# Residue replacements in an antibody Fv against otoconin-22

Target, the phospholipase A2 homolog otoconin-22 from Xenopus laevis: TPAQFDEMIKVTTIIYGLANFSDYGCHCGLNNQGMPVDDIDWCCHSQDCCYNKAEMSGCNPVTQTYRFYVEEQKKVECMKASNRCEKMICECDEKAANCFRKELEDYNIYFRNFSSLGACRGPRPFC

Starting Fv, numbered sequentially along each chain: VH: EVQLVESGGGLVQPGGSLRLSCAASGFTVSKYPIHWVRQAPGKGLEWVGLILSSQDITIYDPKFQDRATISADNSKNTAYLQMNSLRAEDTAVYYCARIRKLSLLYWGQGTLVTVSS VL: DIQMTQSPSSLSASVGDRVTITCRASRDIEKYLNWYQQKPGKAPKVLIYYADNLLEGVPSRFSGSGSGTDYTLTISSLQPEDFATYYCLQNLELPLTFGQGTKVEIK

Here is the predicted structure of the unmutated complex.
């Protein structure tokens, strides 16, 4: 669920506080329009694509719960899933959280709440 | 290797205008905000503004809003700062810079603008 | 705009001394604070980002601390090459704003 993803972000991006990715660029959080503004925003676009694939398989990213644990290096791992939807959604979120950790060095505070500038225009990239 | 090089500085009369260039190499200018920062002789650092050319966004410190224009030419991988209605207090070294690791990590060497009659 | 007040404006110290420089923000900047070193005729060089993260290649005698509105740069044992002007920068909000600088002179 979105709440579990928020917990993943908090444990994988120890430099950034709460909500740093919940409204970022054009594709992070509820945003889904226009060209991604940076590689972090591309992580979010990829998560959206991952969710679409799961939804086509009959899974609901908004309601599907899962469990994960944190390894010593702040890396998250999905627990052994009890069903396919749990596995698919957790893996979408795990991949996104690890993508953020990889791209952390190019985080730009300016892109917080970026969509309020009205700049997220035009078509989104295909998956 | 990331590199920024400013040019276009020089002597200009009060009331005049000048366009500074920031040529980038090692990265694509349209992918990252380009910042402009200036420093008057013997004084501190002052942020002027930025451009994110991929989104056609420019943001300025309000004190420069009416007389500065930041632009970019993506085919030349270059950002520009146009300053108009120049005064003596605009005498400064002008830098362009790029953020990485939540800091202005990459800087050019600066170009001097002297406003004097 | 967020105001950054830096102190002292200058200091003189001997090689080996512990030096501290402080910055105060006019409101909570959530650790979005950098420390820069600038030598005459050169562009500034970042030492520390996010209040307390040392850039790769920066000597370990430099450290940063603080939260909220109050931040400190410490040089634990001053070296001759540390003669420079130091600036803090907040980057929580635009416009980005710098402290006025601290000139460190070595005797």
């Amino acid at each position: 669920t979105p709440a579990q993803f928020d917990e993943m972000i908090k444990v994988t991006t120890i430099i950034y506080g709460l909500a740093n990715f919940s409204d970022y660029g054009c594709h992070c959080g509820l945003n889904n329009q226009g060209m991604p503004v940076d590689d972090i925003d591309w992580c979010c676009h990829s998560q959206d694509c991952c969710y679409n694939k799961a939804e086509m398989s009959g899974c609901n990213p908004v309601t599907q719960t899962y469990r994960f644990y944190v390894e010593e290096q702040k890396k998250v791992e999905c627990m052994k899933a009890s069903n396919r939807c749990e596995k698919m959604i957790c893996e979408c979120d795990e991949k996104a959280a690890n993508c953020f950790r990889k791209e952390l060095e190019d985080y730009n505070i300016y892109f917080r709440n970026f969509s309020s500038l009205g700049a997220c225009r035009g078509p989104r990239p295909f998956c | 290797e990331v590199q920024l090089v400013e040019s276009g500085g020089g002597l200009v009369q009060p009331g005049g205008s000048l366009r500074l260039s920031c040529a980038a190499s090692g990265f694509t200018v349209s992918k990252y905000p380009i910042h402009w920062v200036r420093q008057a002789p013997g004084k501190g650092l002052e942020w002027v503004g930025l451009i994110l050319s991929s989104q056609d966004i420019t943001i300025y410190d309000p004190k420069f809003q009416d007389r500065a224009t930041i632009s970019a030419d993506n085919s030349k991988n270059t950002a520009y700062l146009q300053m108009n209605s120049l005064r003596a207090e605009d005498t400064a070294v002008y830098y362009c810079a790029r953020i990485r690791k939540l800091s202005l990590l990459y800087w050019g060497q600066g170009t001097l603008v002297t406003v004097s009659s | 705009d967020i105001q950054m007040t830096q102190s002292p404006s200058s200091l003189s110290a001997s090689v080996g001394d512990r030096v501290t420089i402080t910055c105060r923000a006019s409101r909570d900047i959530e650790k979005y604070l950098n420390w820069y070193q600038q030598k005459p005729g050169k562009a500034p060089k970042v030492l520390i980002y996010y209040a307390d993260n040392l850039l790769e290649g920066v000597p370990s005698r430099f450290s940063g601390s603080g939260s909220g509105t109050d931040y400190t740069l410490t040089i634990s044992s001053l070296q001759p090459e540390d003669f420079a002007t130091y600036y803090c920068l907040q980057n929580l909000e635009l416009p980005l704003t710098f402290g006025q600088g601290t000139k460190v002179e070595i005797k």

Nothing was measured at the bench; all structures and effects on binding were computed.

## Candidate 1: light-chain L96→Y

Light-chain L96→Y altered a CDR-L3 leucine that had no lasting contact with the target. Predicted affinity decreased relative to the starting design, and leucine stayed. The tyrosine only grazed target N108 and I109, while heavy-chain L102 lost its packing against target Y16. In this setting, the larger ring may have disturbed more than it added.

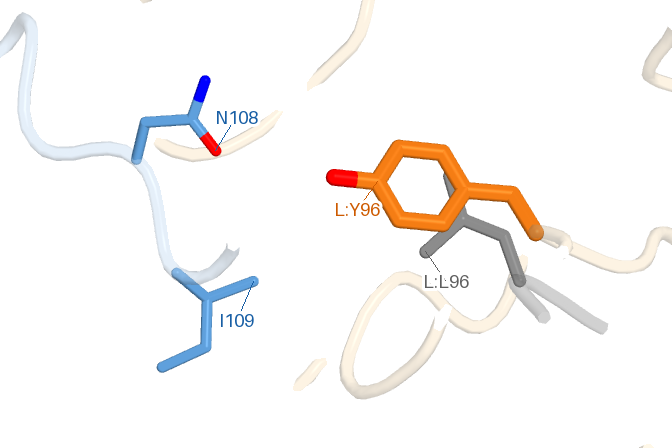
Light-chain L96→Y near target N108 and I109, with the old side chain gray, the new one orange and target residues blue. Dashes in these pictures mark polar contacts in a single prediction; the discussion ignores those that don't recur across predictions.

## Candidate 2: heavy-chain T58→V

Heavy-chain T58→V exchanged a hydroxyl for a methyl group at a CDR-H2 position with no consistent target contact. Against the best design so far, it was predicted to leave binding about unchanged, and it was not kept. Valine did not engage the target either, which probably explains the indifference.

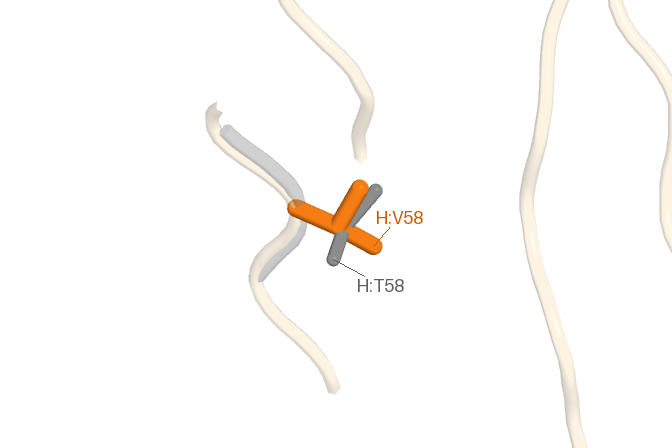
Heavy-chain T58→V, with the old binder laid onto the new pose and no target residue close enough to draw.

## Candidate 3: heavy-chain P33→G + heavy-chain R100→L + light-chain N91→Y

Before these replacements, heavy-chain P33 in CDR-H1 rested on target F111. Heavy-chain R100 in CDR-H3 lay against target E105 and formed salt bridges with E105 and D106, while light-chain N91 in CDR-L3 brushed target I109. Modelled engagement of the target waned, and the candidate was dropped.

Neither glycine nor leucine held a contact, and the tyrosine only skimmed target I109 and Y110. The pose shifted: heavy-chain K31 paired with target D106, heavy-chain H35 and L50 met target Y110, and heavy-chain Q55 left target V37. Losing the arginine's charge pairing was a plausible cost, although no replacement was isolated.

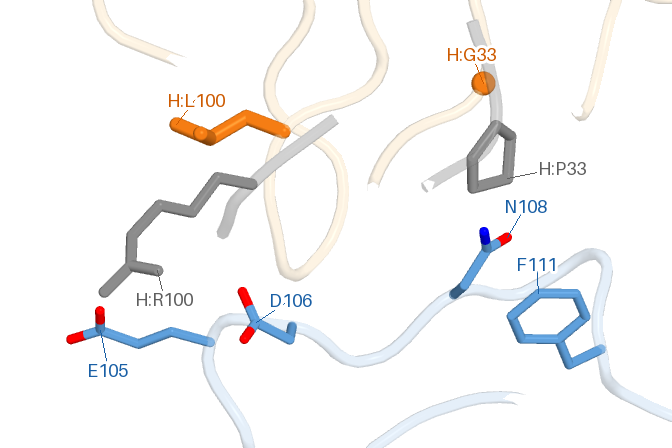
Heavy-chain R100→L + P33→G with target E105, D106, N108 and F111.

## Candidate 4: heavy-chain Q55→R

Heavy-chain Q55→R placed a charge in CDR-H2, where glutamine had lain against target V37 and F114. The replacement compromised predicted affinity and was discarded. Arginine retained the F114 contact and hydrogen-bonded to the target backbone at M35 and A119, but lost V37. The salt bridge from heavy-chain K31 to target D39 also disappeared. The new hydrogen bonds apparently did not repay those losses around a largely nonpolar patch.

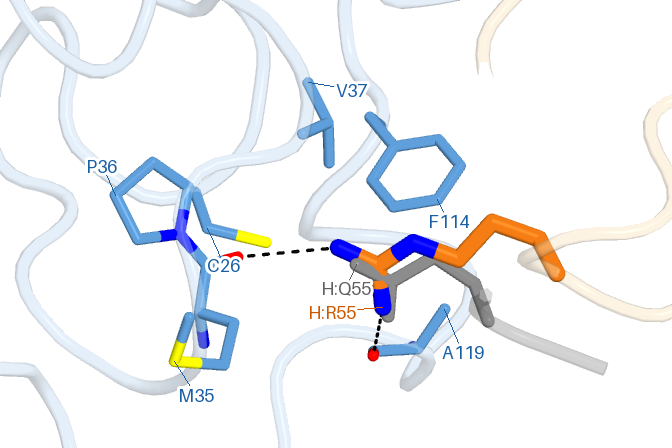
Heavy-chain Q55→R with target M35, V37, F114 and A119.

## Candidate 5: heavy-chain R100→Y

Heavy-chain R100→Y put a neutral aromatic ring in place of the arginine bridging target E105 and D106. Computed affinity decreased sharply relative to the best design so far, so arginine stayed. The complex could not be placed reliably, leaving the tyrosine's contacts unknown. This suggested that pairing with the acidic residues helped anchor the antibody.

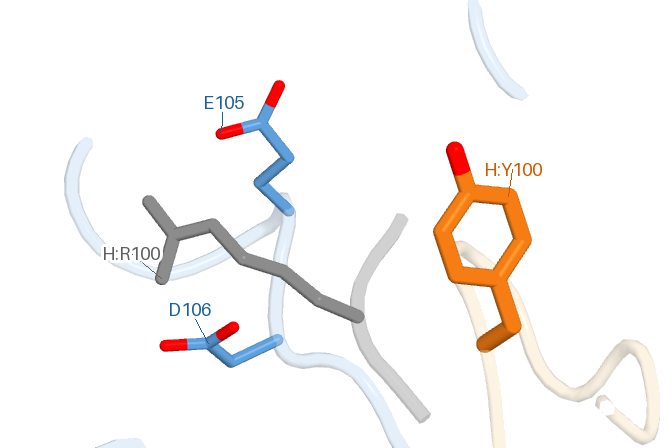
Heavy-chain R100→Y with target E105 and D106.

## Candidate 6: heavy-chain Q55→F + light-chain D52→S + light-chain E93→K

Of the residues replaced, only heavy-chain Q55 consistently touched the target, at V37 and F114; light-chain D52 in CDR-L2 and E93 in CDR-L3 did not. The combination was predicted to make a better binder and became the best design so far.

Phenylalanine kept target V37 and F114 and added A119, while neither new light-chain residue settled against the target. An aromatic ring on a hydrophobic patch was the most visible explanation, but the light-chain replacements also made the Fv more positive, and their share could not be separated.

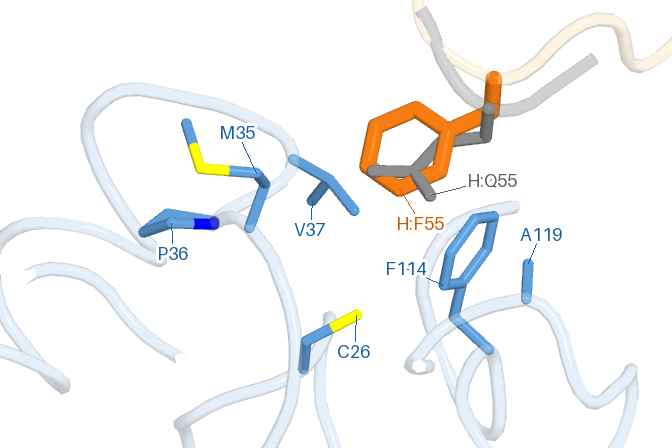
Heavy-chain Q55→F with target M35, V37, F114 and A119.

## Candidate 7: light-chain Y50→W + L96→K

In the updated design, light-chain Y50 in CDR-L2 lay against target G17, and light-chain L96 against target Y110. With tryptophan and lysine in their places, predicted engagement waned severely, and neither was kept. Tryptophan rested on target I15, while lysine both contacted and hydrogen-bonded to target Y110. These contacts did not explain the large loss. Partial burial of the lysine's charge or crowding by the indole may have contributed.

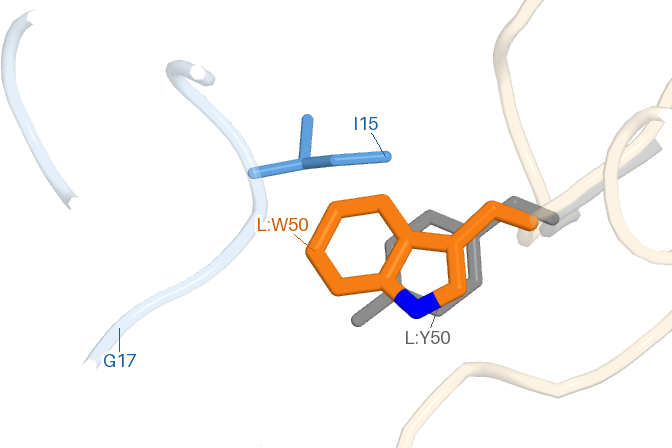
Light-chain Y50→W with target I15 and G17.

## Candidate 8: heavy-chain P33→V + light-chain Y50→N + light-chain L96→F

The outgoing proline, tyrosine and leucine touched target F111, G17 and Y110, respectively. Replacing them together greatly compromised computed affinity, and the candidate was set aside. No dependable binding geometry emerged, so contacts offered no explanation and no single replacement could be blamed.

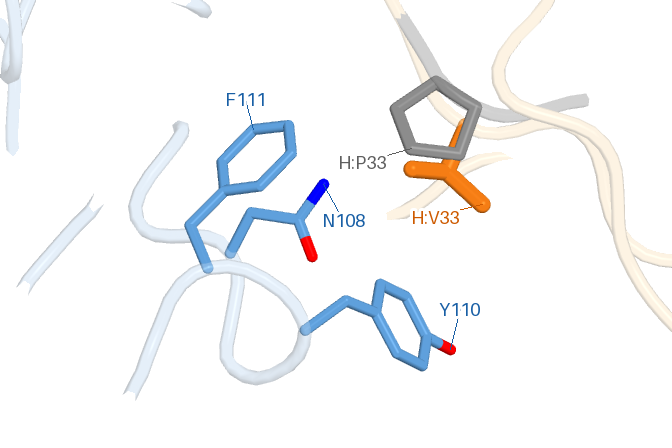
Heavy-chain P33→V with target N108, Y110 and F111.

## Candidate 9: heavy-chain L52→F

Heavy-chain L52→F enlarged a CDR-H2 side chain nestled against target F111 and F114. Predicted affinity increased relative to the best design so far, and the replacement was carried forward. Phenylalanine preserved those contacts and also reached target V37. The broader ring probably covered more of the hydrophobic surface it shared with heavy-chain F55.

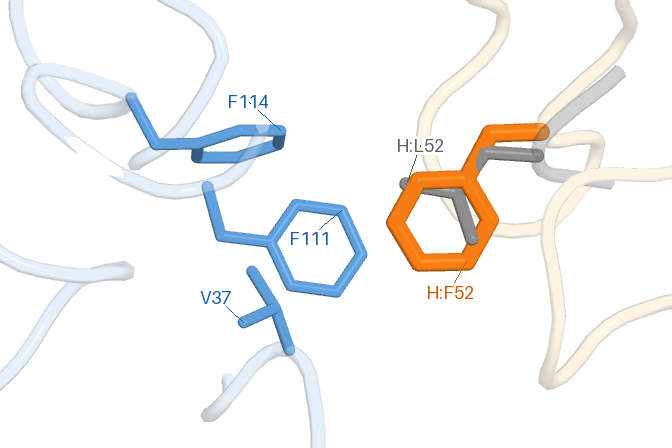
Heavy-chain L52→F with target V37, F111 and F114.

## Candidate 10: heavy-chain R100→N + light-chain Y50→S

Smaller, neutral polar residues replaced heavy-chain R100, which paired with target E105 and D106, and light-chain Y50, which now leaned on target I15. Against the best design so far, the pair was predicted to leave a far poorer binder and was rejected. The pose was too uncertain to assign contacts. Given candidate 5, losing arginine was a likely cause, though the serine may have added to it.

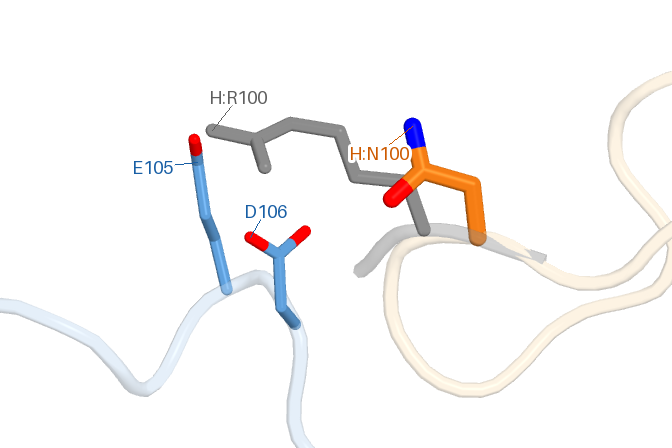
Heavy-chain R100→N with target E105 and D106.

## Candidate 11: heavy-chain R100→G

Heavy-chain R100→G removed the whole side chain that reached target E105 and D106. Modelled engagement waned steeply, and arginine was retained. Again, no trustworthy pose was found. Since tiny glycine and bulky tyrosine both fared badly, missing arginine interactions seemed a better explanation than crowding.

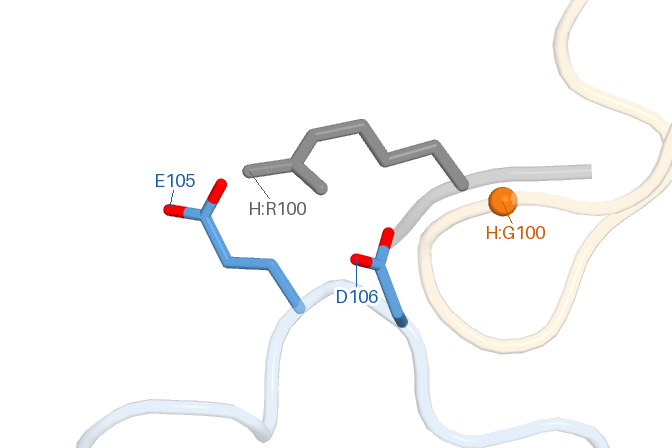
Heavy-chain R100→G with target E105 and D106.

## Candidate 12: heavy-chain R100→H

Heavy-chain R100→H offered target E105 and D106 an imidazole in place of their salt-bridge partner. This heavily compromised predicted affinity and was not adopted. Histidine still lay against E105 and hydrogen-bonded to D106, but formed no salt bridge. Being shorter and mostly uncharged at neutral pH, it probably could not satisfy the acidic pair as arginine had.

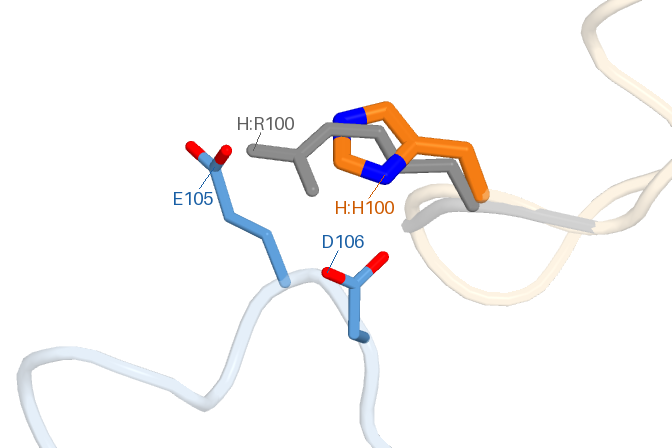
Heavy-chain R100→H with target E105 and D106.

## Candidate 13: heavy-chain P33→L

Heavy-chain P33→L lengthened the CDR-H1 residue resting on target F111. Computed affinity increased, making this the best design so far. Leucine spanned target Y110 and F111, and heavy-chain L102 gained target L18. Meanwhile, heavy-chain F52 lost target F114 and light-chain Y50 lost target I15. The longer nonpolar reach across the neighbouring aromatic rings may have outweighed those losses.

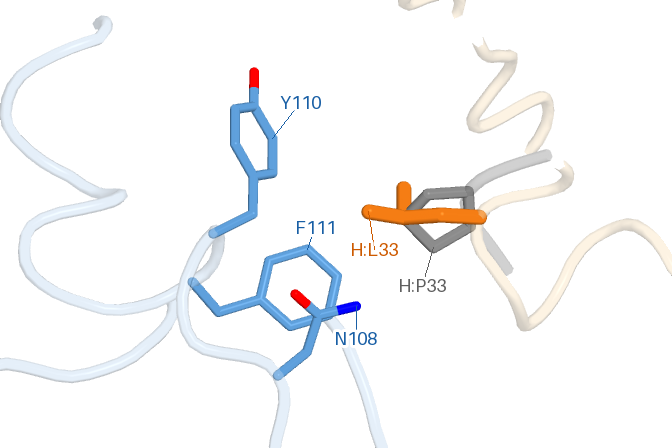
Heavy-chain P33→L with target N108, Y110 and F111.

## Candidate 14: light-chain N91→I + L96→Y

Both replacements lay in CDR-L3, where light-chain N91 grazed target I109 and light-chain L96 no longer held a stable contact. Against the best design so far, the pair was predicted to give a better binder, and both were kept.

Isoleucine still only brushed target I109, tyrosine lightly touched target N108, I109 and Y110, and heavy-chain L102 lost target L18. Such faint contacts did not explain the gain. Because L96→Y alone had hurt in candidate 1, either isoleucine supplied the benefit or the tyrosine's effect probably depended on its changed surroundings.

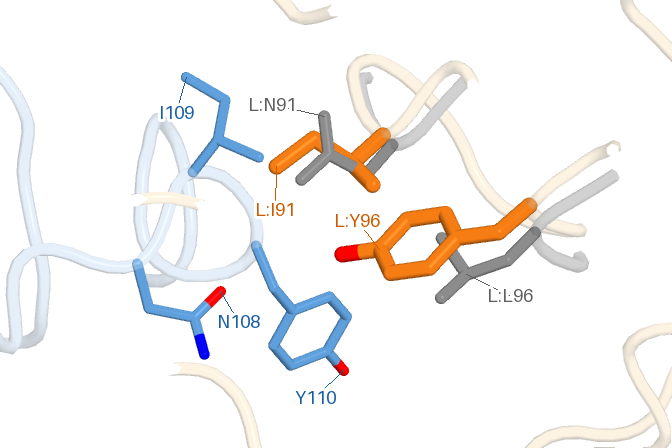
Light-chain N91→I + L96→Y with target N108, I109 and Y110.

## Candidate 15: heavy-chain F52→L + L102→A

This candidate reverted heavy-chain F52, which sat against target V37 and F111, and trimmed heavy-chain L102 in CDR-H3, which skimmed target Y16 and Y107. The replacements strongly compromised modelled affinity and were dropped. The restored leucine held only F111, and alanine just reached target E105. Losing V37 mirrored candidate 9, but reduced nonpolar bulk in CDR-H3 may also have mattered.

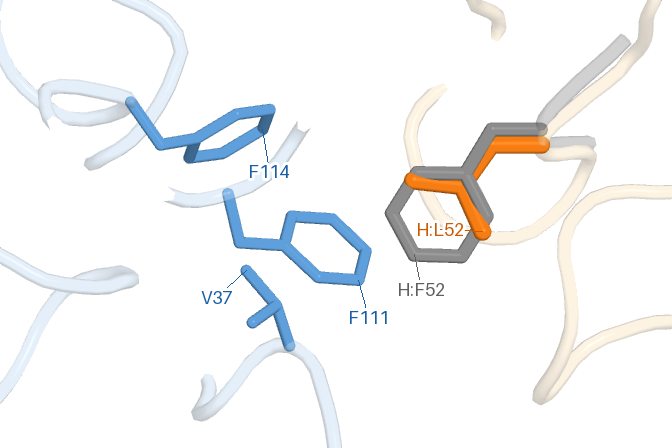
Heavy-chain F52→L with target V37, F111 and F114.

## The resulting design

Candidate 14 was the best overall, with a confidently modelled interface and far better predicted binding than the start. It carried heavy-chain P33→L + L52→F + Q55→F and light-chain D52→S + N91→I + E93→K + L96→Y.

Final sequence: VH: EVQLVESGGGLVQPGGSLRLSCAASGFTVSKYLIHWVRQAPGKGLEWVGLIFSSFDITIYDPKFQDRATISADNSKNTAYLQMNSLRAEDTAVYYCARIRKLSLLYWGQGTLVTVSS VL: DIQMTQSPSSLSASVGDRVTITCRASRDIEKYLNWYQQKPGKAPKVLIYYASNLLEGVPSRFSGSGSGTDYTLTISSLQPEDFATYYCLQILKLPYTFGQGTKVEIK

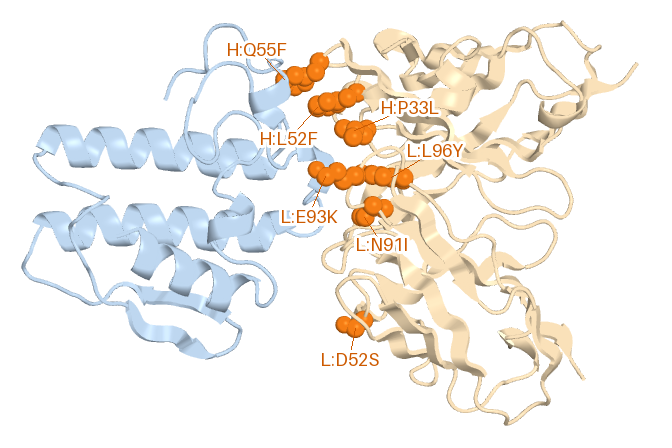
The final complex, with the target pale blue, the binder pale orange and side chains that differ from the start as orange spheres.

## What this target wants from a binder

The predictions favored positive charge facing target E105 and D106. Heavy-chain R100 bridged both, supported by heavy-chain R98 at D106 and heavy-chain K101, which formed a salt bridge and a backbone hydrogen bond with E105.

They also favored substantial nonpolar side chains over the target's hydrophobic surface: heavy-chain L33 on target Y110 and F111, heavy-chain F52 on target V37 and F111, and probably heavy-chain F55 on target M35, V37, F114 and A119. Other contacts persisted without being varied: heavy-chain I57 with target F114, heavy-chain I59 and light-chain L94 with target Y110, light-chain Y32 with target I109, and light-chain E30 with target R112.

The predictions argued against giving up heavy-chain R100 or placing arginine at heavy-chain position 55. Replacing light-chain Y50, putting lysine at light-chain position 96 and shrinking heavy-chain L102 also accompanied large predicted losses, though only in combinations, so those cautions were less certain.